# Tuning an antibody Fv against a Halomarina HTH domain-containing protein

The target, possibly one domain of an HTH domain-containing protein from an unclassified Halomarina: MTDSAHSETVELYVRSLTASERQVRLDETLDRLARLEAAGELDDVTVHVWGEGVCLSGPAAETPVGRDIRGTVDEFREWAASSDVDLVGFERREARSMLTDECHENLRLPALALAHRTDGDLAFVAPCADGDGCRSVGDHLDSLEGAGEDPEHSSTTAKVSIRAD

The starting Fv: VH: QVQLKESGPGLVAPSQSLSITCTVSGFSLTNFSVNWVRQPPGKGLEWLGMIRKRGTTDYNSALKSRLSISKDNSKSQVFLKMNSLHTDDTARYYCARRQLQIMDYWGQGTTLTVSS VL: DIQMTQSPASLSASVGETVTITCRASGNVQELVAWYQQKQGKSPQLLVYYASNLADGVPSRFSGSGSGTQYSLKINSLQPEDFGSYYCQHSGYYPWTFGGGTKLEIK

The two are predicted to dock like this:
């Protein structure tokens, strides 16, 4: 819980930000988030690089970055349980093929994930799925982009977008 | 068109307090967060803290006890207040706009000299 | 706190040369690295964000790269307007910190 005034914030989790490892989908997602932030729909957007996976057991599991990532995943799992949904893209794997003997079990992380918080409390995590379907990062952004507009004109209404170049 | 401009007293005695004002134009403080950064003469840059759209703040932990950042959205102004000034606080002070953990536009800076 | 160790502190080069400035973080900063140019007496100006993305209006002779703890800024075919100081900065964790700077001078 923050001591701040009301806030709507988003954390975007990605495997890499470098051009050699970026994909068109990541660039589009960042542009959409920047527009939402500039329009006042989101009070803060932060980007977090978590790689392809995190070590769950063995000597390599004891890094500060690893602990932070596992703590974040634990929070997402608690939210998913209380919301009766499943997280998508989090897969336990035996880690022998990509590591020295320092990591015994690895958790594969999704290429793109999003956490949306209201007043510091986790309100939504993507990607997730219920019994009827999956909600992607893109689906959640669609919802946010429509929330501040007249529904009759949501697809055609120009937004005021004053972006720094 | 995006512009930030700092103004302050220029010269202040040690142990006193000061306020530096950042006046912005070309964007709204209700839509963007603002950072403060300083640069002592001949030295590098130091992040001091920021104020978010809705008024929450984060501070450099080393300076937190002496800093306060506030704003007035209707005047398009952000304020940096510092207590218990030391000569080591002599620096050029900048405000900078934040977007996605990026400081994309900077003011020209204002120089504060702390001297007896 | 994460320290950014920037090297070299000073560099002399001629117009037309290619130079590389490096930054080493004391911990993984997750590619949340920006590079700034600061000309004498002026404010810093953003060149690169997210390690490798050029800010709008920055000439393509500038490029950034890196991951983990190692980052670099490369300037191809130096122009007279490129001389000045350069700083790396991370935004991976609070507090945000800058490298010590590199002064690039005409040889």
């Amino acid at each position: 819980m923050t001591d701040s005034a009301h806030s709507e914030t988003v954390e975007l989790y990605v495997r890499s930000l470098t051009a050699s490892e970026r994909q068109v989908r990541l660039d589009e997602t960042l542009d959409r988030l920047a527009r939402l932030e500039a329009a006042g729909e989101l009070d803060d957007v932060t980007v977090h690089v978590w790689g392809e996976g995190v070590c769950l057991s063995g000597p390599a599991a004891e890094t500060p970055v690893g602990r932070d990532i596992r703590g974040t995943v634990d929070e997402f799992r608690e939210w998913a349980a209380s919301s009766d949904v499943d997280l998508v893209g989090f897969e336990r794997r035996e880690a022998r093929s990509m590591l020295t003997d320092e990591c015994h079990e690895n958790l594969r992380l999704p290429a793109l994930a999003l956490a949306h918080r209201t007043d510091g409390d986790l309100a939504f995590v993507a990607p997730c799925a219920d019994g009827d379907g999956c909600r992607s990062v893109g689906d959640h952004l669609d919802s946010l982009e429509g929330a501040g507009e007249d529904p009759e004109h949501s697809s055609t209404t120009a937004k005021v977008s004053i972006r720094a170049d | 068109q995006v512009q930030l401009k700092e103004s302050g007293p220029g010269l202040v005695a040690p142990s006193q307090s000061l306020s530096i004002t950042c006046t912005v134009s070309g964007f709204s403080l209700t839509n963007f967060s603002v950072n403060w950064v300083r640069q002592p003469p001949g030295k590098g840059l130091e992040w001091l803290g920021m104020i978010r759209k809705r008024g929450t703040t984060d501070y450099n932990s080393a300076l937190k006890s002496r800093l306060s950042i506030s704003k007035d959205n209707s005047k398009s102004q952000v304020f940096l207040k510092m207590n218990s000034l030391h000569t080591d606080d002599t620096a050029r002070y900048y405000c900078a706009r934040r977007q996605l953990q990026i400081m994309d536009y900077w003011g020209q800076g204002t120089t504060l000299t702390v001297s007896s | 706190d994460i320290q950014m160790t920037q090297s070299p502190a000073s560099l002399s080069a001629s117009v037309g040369e290619t130079v590389t400035i490096t930054c080493r973080a004391s911990g993984n900063v997750q590619e949340l690295v920006a590079w700034y140019q600061q000309k004498q007496g002026k404010s810093p100006q953003l060149l690169v964000y997210y390690a490798s993305n050029l800010a709008d209006g920055v000439p393509s002779r500038f490029s950034g790269s890196g991951s983990g703890t190692q980052y670099s800024l490369k300037i191809n075919s130096l122009q007279p307007e490129d001389f000045g100081s350069y700083y790396c900065q991370h935004s991976g964790y609070y507090p945000w910190t800058f490298g010590g700077g590199t002064k690039l001078e005409i040889k």

Numbering is sequential along each chain. Binder residues are marked VH or VL, and all others belong to the target.

The site spans a helix carrying Leu30, Ala34, Glu37 and Ala38, an acidic patch at Asp43 and Asp44, a strand through Val45, Val47 and Val49, and a loop around Leu17. VH covers the helix end and acidic patch, while VL covers the loop.

Every structure and every effect on binding here is a computed prediction, not a measurement. Each round mutates the current lead, initially the starting Fv, and mutations carry forward only when predicted binding improves.

## The helix, strand and Leu17 loop

Round 1. With VH Leu100 to Ile, VH Gln101 to Tyr and VL Glu31 to Lys in place, predicted binding falls sharply. In the lead, VH Leu100 rests against Ala34 and Val45, VH Gln101 hydrogen-bonds to the Val47 backbone, and VL Glu31 bonds to Ser16, Leu17 and Thr18. The variant cannot be placed reliably. Lysine cannot accept hydrogen bonds as glutamate does, but any of the three mutations could be responsible.

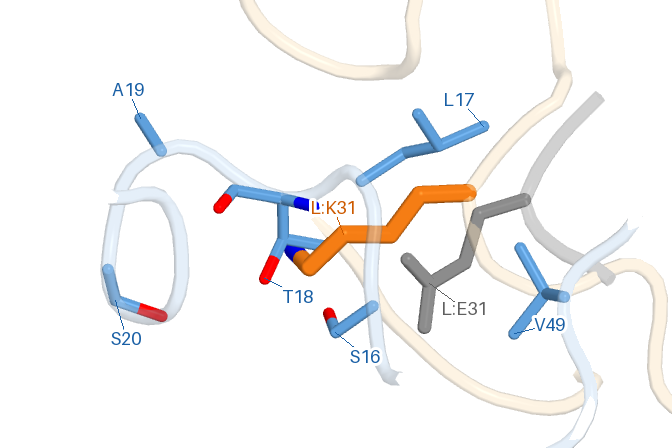
VL Glu31 to Lys, overlaid on the lead's pose near Ser16, Leu17 and Thr18, with the old side chain gray, the new one orange and target residues blue. Here and below, any dashes link polar atoms that lie close in one sampled model; the description keeps to bonds found in a majority of the models.

Round 2. Swap in VH Asn31 to Trp, VH Leu100 to Ser and VL Ser52 to Lys, and the Fv ends up a much weaker predicted binder. VH Asn31 and VL Ser52 normally bond to the backbone at Ala38 and Ala19, respectively. No dependable pose emerges. Serine probably leaves Ala34 and Val45 poorly covered, though its effect is not isolated.

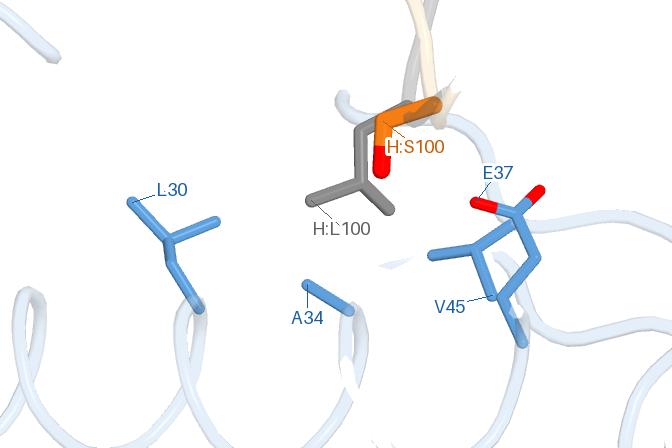
VH Leu100 to Ser, overlaid on the lead's pose beside Ala34 and Val45.

## Around Asp43 and the helix end

Round 3. Given VH Ser33 to Gly, the variant is expected to fall short of the current lead in binding. The serine only grazes Asp43, and glycine makes no lasting contact. VL Leu32 also loses its packing against Leu17. So small a local change explains little, although glycine may loosen CDR-H1.

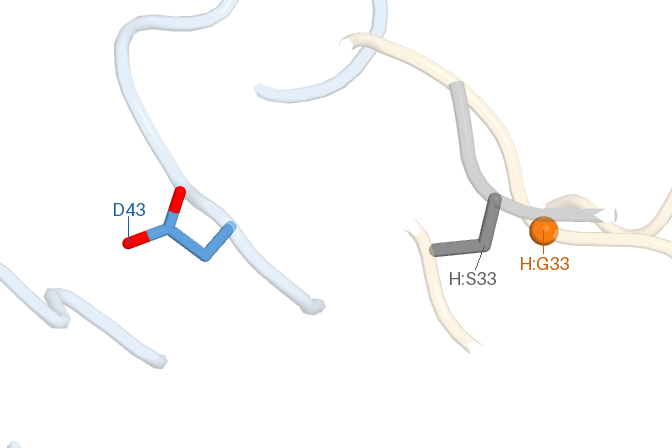
VH Ser33 to Gly near Asp43.

Round 4. With VH Arg54 to Lys in place, predicted binding stays about level. Arginine forms a salt bridge with Asp43 and bonds to the His6 backbone. Lysine gives up the bridge but stays against Asp43 and bonds to the Ser4 backbone. A positive charge near this acidic patch may be enough.

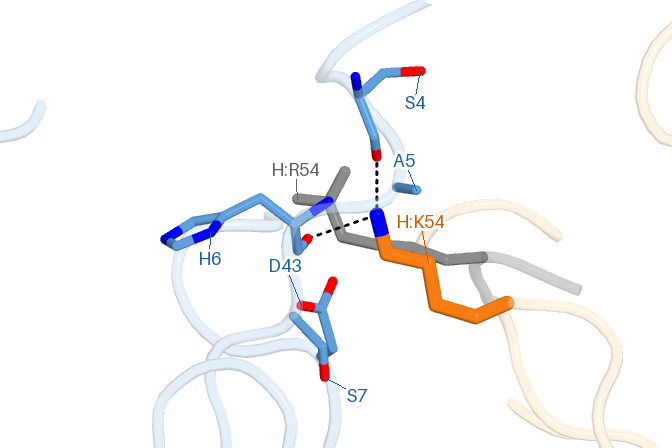
VH Arg54 to Lys beside Ser4, His6 and Asp43.

Round 5. Swap in VH Gln99 to Leu and the Fv ends up a stronger predicted binder, becoming the current lead. Glutamine merely brushes Ala34, Glu37 and Ala38, whereas leucine settles against them and Val160. VH Leu100 also reaches Leu33. This alanine-rich helix face seems to suit a nonpolar partner, even though VH Arg52 loses its salt bridge to Asp44.

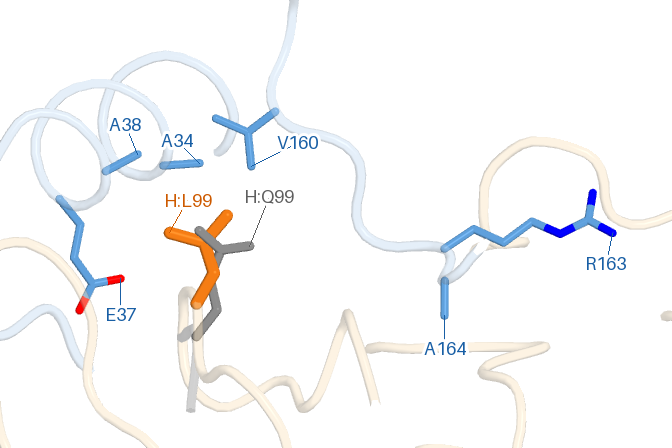
VH Gln99 to Leu against Ala34, Glu37, Ala38 and Val160.

## The nonpolar surface and its acidic rim

Round 6. Given VH Lys53 to Gly, VL Tyr49 to Gly and VL Tyr50 to His, the variant is expected to bind less well than the current lead. VH Lys53 gives up backbone bonds to Glu37 and Leu42, and the framework residue VL Tyr49 gives up packing against Ile162. VL His50 keeps Leu17 but loses Leu30, and the pose shifts. The smaller side chains probably remove support from both chains.

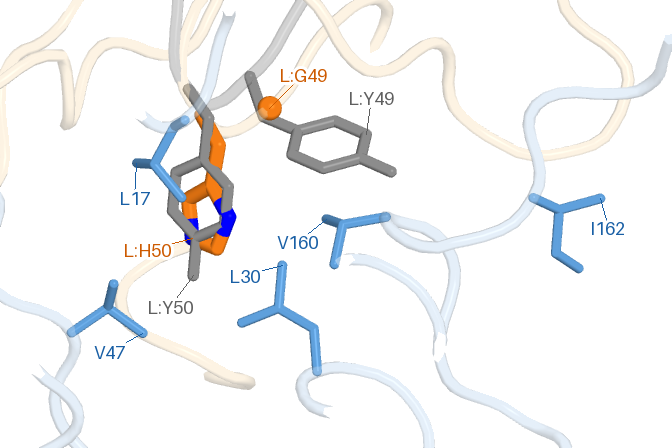
VL Tyr50 to His and VL Tyr49 to Gly near Leu17, Leu30 and Ile162.

Round 7. With VH Leu100 to Asp in place, predicted binding drops steeply. Leucine nestles among Leu33, Ala34 and Val45, with its backbone bonded to Glu37. The aspartate variant has no trustworthy pose. Burying a negative charge among nonpolar groups, next to a glutamate, is the likely cost.

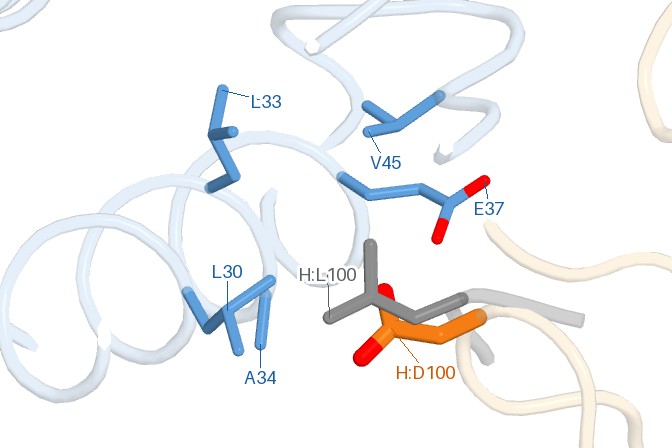
VH Leu100 to Asp, overlaid on the lead's pose among Leu33, Ala34, Glu37 and Val45.

Round 8. Swap in VH Arg54 to Tyr and the Fv ends up a weaker predicted binder. Tyrosine keeps the His6 backbone bond and lies against Ser7 and Asp43, but cannot form a salt bridge. VH Leu99 and VH Leu100 also lose some helix contact. Since lysine is tolerated, the missing charge is a plausible cause.

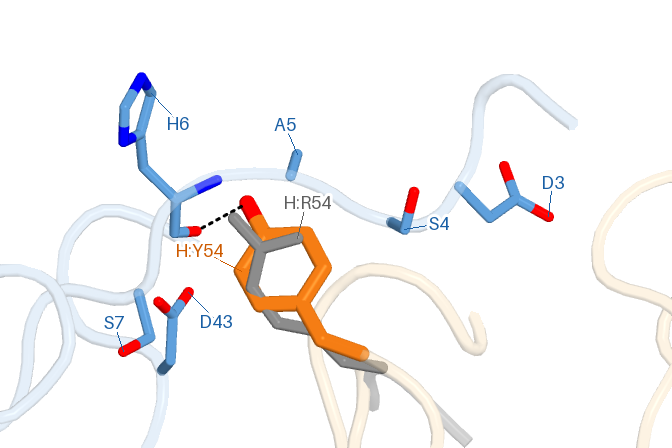
VH Arg54 to Tyr beside His6, Ser7 and Asp43.

Round 9. Given VH Phe32 to Asn, VH Lys53 to Phe and VH Arg54 to Lys, the variant is expected to trail the current lead in binding. VH Asn32 hardly reaches Ala38, which the phenylalanine covers. VH Phe53 touches Leu42 and Asp43 but lacks lysine's hydrogen bonds, and VH Lys54 again forgoes the salt bridge. That last mutation is about neutral alone in round 4, so suspicion falls on the other two.

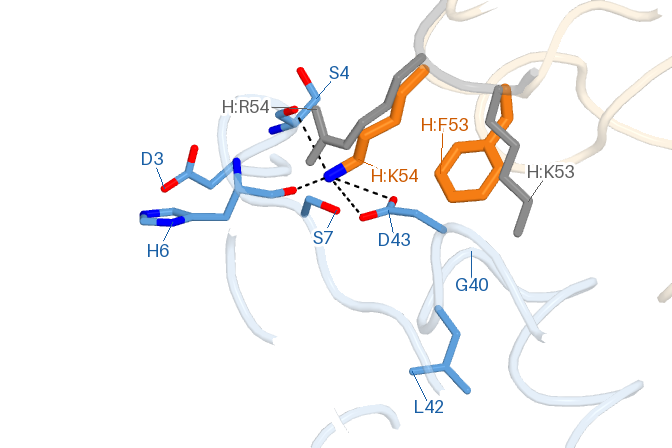
VH Arg54 to Lys and VH Lys53 to Phe near His6, Leu42 and Asp43.

## The outer loops and their neighbors

Round 10. With VL Ser52 to Gly in place, predicted binding rises, and this variant becomes the current lead. Serine's bond to the Ala19 backbone disappears, and glycine only skims Thr18. The contacts do not explain the gain.

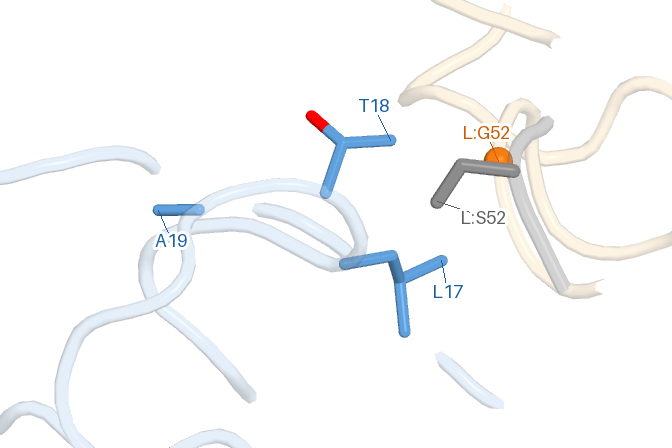
VL Ser52 to Gly beside Thr18 and Ala19.

Round 11. Swap in VH Ser28 to Pro and the Fv is predicted to bind much like the current lead. Neither residue holds a contact with the target, and CDR-H1 apparently tolerates proline's rigidity here.

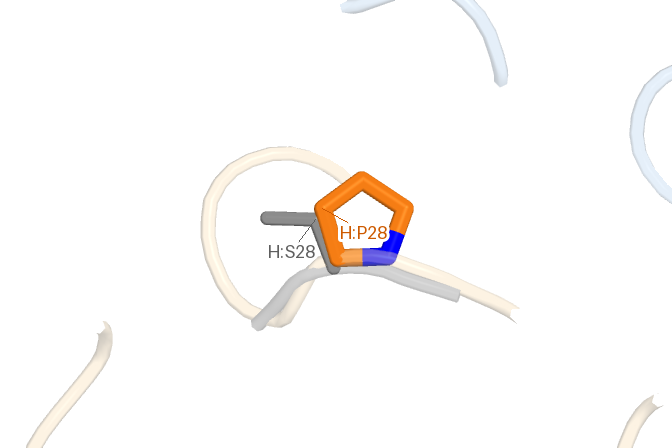
VH Ser28 to Pro, with no target residue close enough to draw.

Round 12. Given VH Phe32 to Tyr, VL Leu32 to Gly and VL Tyr49 to Met, the variant is expected to bind more weakly than the current lead. VH Tyr32 still covers Ala38, but VL Gly32 loses leucine's light touch on Leu17 and Val47. VL Met49 trades Ile162 and Arg163 for Val160, and VL Glu31 loses its bond to Ser16. The VL mutations look the likelier cause, though neither is tested alone.

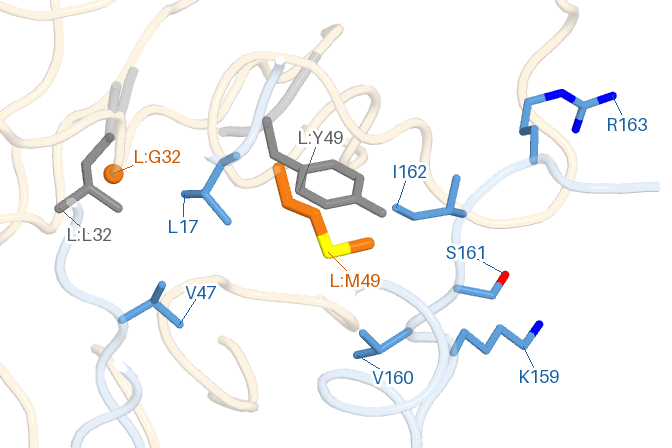
VL Tyr49 to Met and VL Leu32 to Gly near Leu17, Val47, Val160 and Ile162.

## The strand and helix flank

Round 13. With VH Leu100 to Phe, VH Gln101 to Gly and VL Leu32 to His in place, predicted binding falls heavily. No credible pose remains. Phenylalanine may crowd the space by Ala34 and Val45, glycine has no side chain to lay along Thr46 and Val47, and histidine brings polarity near Leu17. These effects cannot be separated.

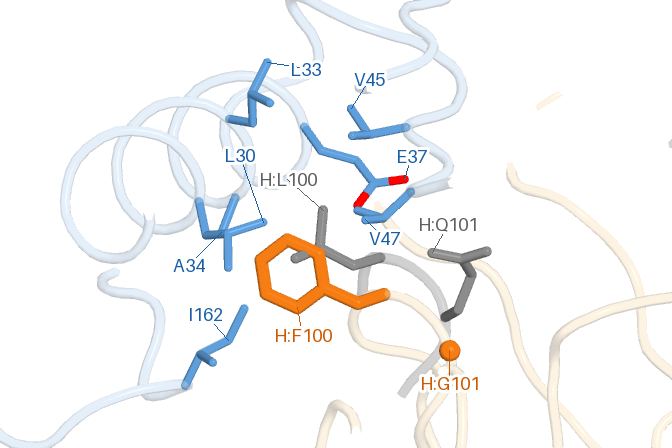
VH Leu100 to Phe and VH Gln101 to Gly, overlaid on the lead's pose near Ala34, Val45 and Val47.

Round 14. Swap in VH Thr30 to Ala, VL Gln30 to Phe and VL Asn53 to Arg, and the Fv ends up a stronger predicted binder and the current lead. VL Phe30 exchanges a bond to the Val49 backbone for nonpolar packing across Val49 and Val65. Where asparagine scarcely reaches, the longer VL Arg53 forms a salt bridge with Asp27 and bonds to the Leu17 backbone. VH position 30 stays out of contact. Either VL mutation could plausibly contribute.

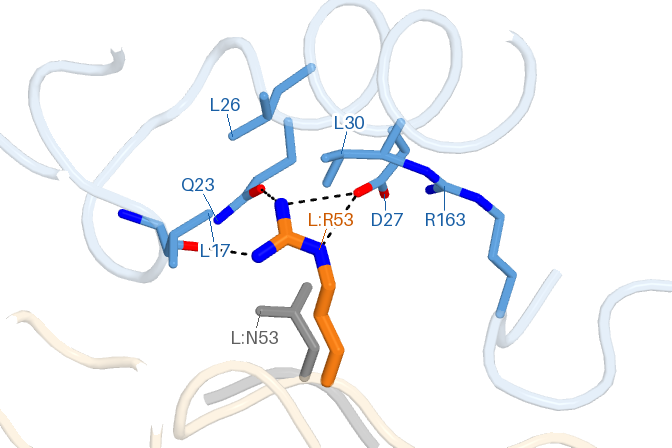
VL Asn53 to Arg near Leu17, Asp27 and Leu30.

## The target's two termini

Round 15. Given VH Arg54 to Ile, the variant is expected to fall short of the current lead in binding. Isoleucine still touches Asp43 but loses the salt bridge and the backbone bonds to Ser4 and His6. As with tyrosine, an uncharged side chain seems a poor match.

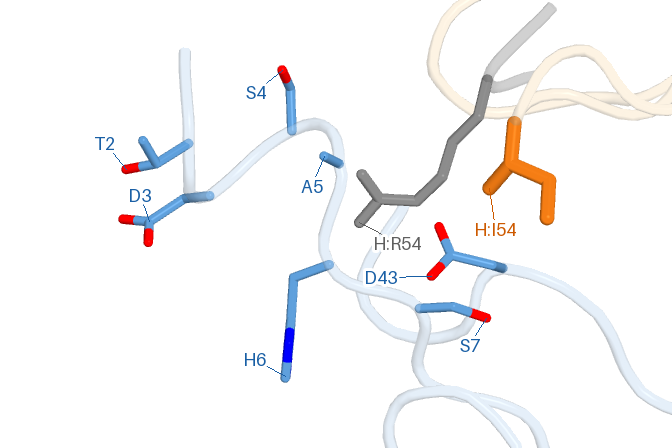
VH Arg54 to Ile beside Ser4, His6 and Asp43.

Round 16. With VH Leu100 to Ile, VH Tyr105 to Ser and VL Leu54 to Glu in place, predicted binding falls. VH Ile100 preserves leucine's contacts. However, VH Ser105 loses tyrosine's packing and hydrogen bond with Ser161, and VL Glu54 loses a backbone bond with Ala164. A looser hold on the C-terminal tail may explain the decline.

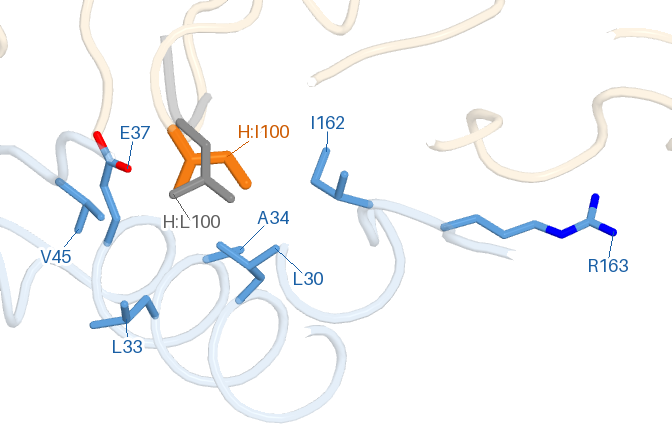
VH Leu100 to Ile among Ala34, Val45 and Ile162.

Round 17. Swap in VL Gly52 to Leu, VL Asp56 to Thr and VL Tyr93 to Glu, and the Fv ends up a stronger predicted binder, becoming the current lead. VL Leu52 packs against Thr18, which glycine only skims. VL Thr56 keeps aspartate's contact with Ser161 and adds hydrogen bonds to it and to the Ile162 backbone. VL position 93 remains out of contact. The new contacts offer a likely explanation, but no mutation earns the credit alone.

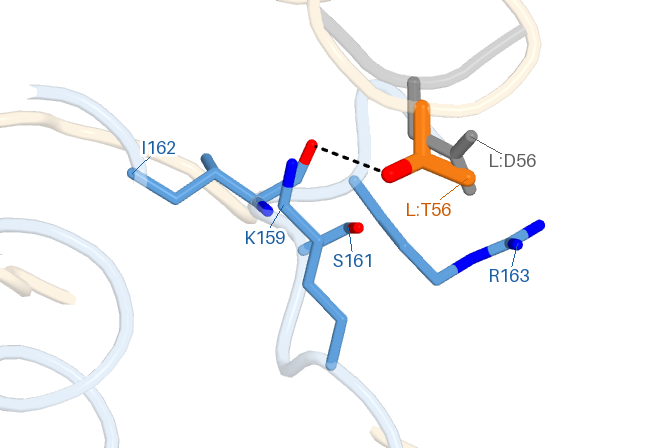
VL Asp56 to Thr beside Ser161 and Ile162.

## The whole interface

The best design is the round 17 variant: VH: QVQLKESGPGLVAPSQSLSITCTVSGFSLANFSVNWVRQPPGKGLEWLGMIRKRGTTDYNSALKSRLSISKDNSKSQVFLKMNSLHTDDTARYYCARRLLQIMDYWGQGTTLTVSS VL: DIQMTQSPASLSASVGETVTITCRASGNVFELVAWYQQKQGKSPQLLVYYALRLATGVPSRFSGSGSGTQYSLKINSLQPEDFGSYYCQHSGEYPWTFGGGTKLEIK

It carries VH Ala30 and Leu99, plus VL Phe30, Leu52, Arg53, Thr56 and Glu93. Its modelled interface is confident, and its predicted binding is far better than the start's.

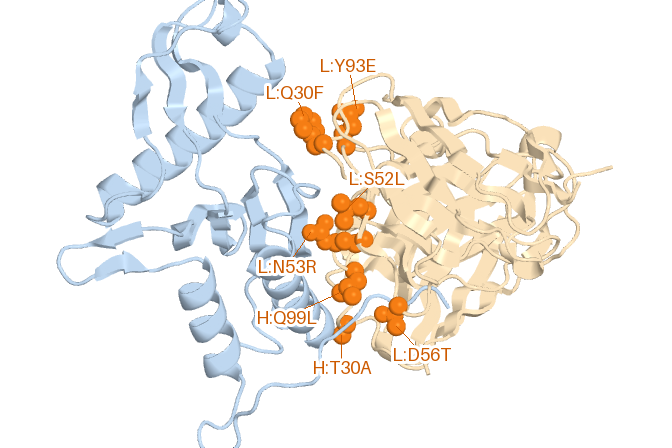
The final complex, with the target pale blue, the binder pale orange and side chains that differ from the start as orange spheres.

The predictions favor a nonpolar center, with VH Leu99 and VH Leu100 against the helix around Ala34. Positive side chains suit the acidic rim: arginine or lysine at VH 54 by Asp43, and VH Arg98 by Asp44.

With less certainty, since these positions change only in combination, they favor VL Arg53 by Asp27 and aromatic cover from VH Phe32, VL Phe30 and VL Tyr50. Hydrogen-bonding side chains at VH Lys53, VH Gln101 and VL Glu31 engage exposed target backbone, while VL Tyr49, VL Thr56 and VH Tyr105 hold the tail.

The predictions disfavor aspartate at VH 100, uncharged replacements at VH 54 and glycine at VH 33. Trimming large contact residues also tends to accompany weaker predicted binding, although VL 52 shows that a small side chain's hydrogen bond can be expendable.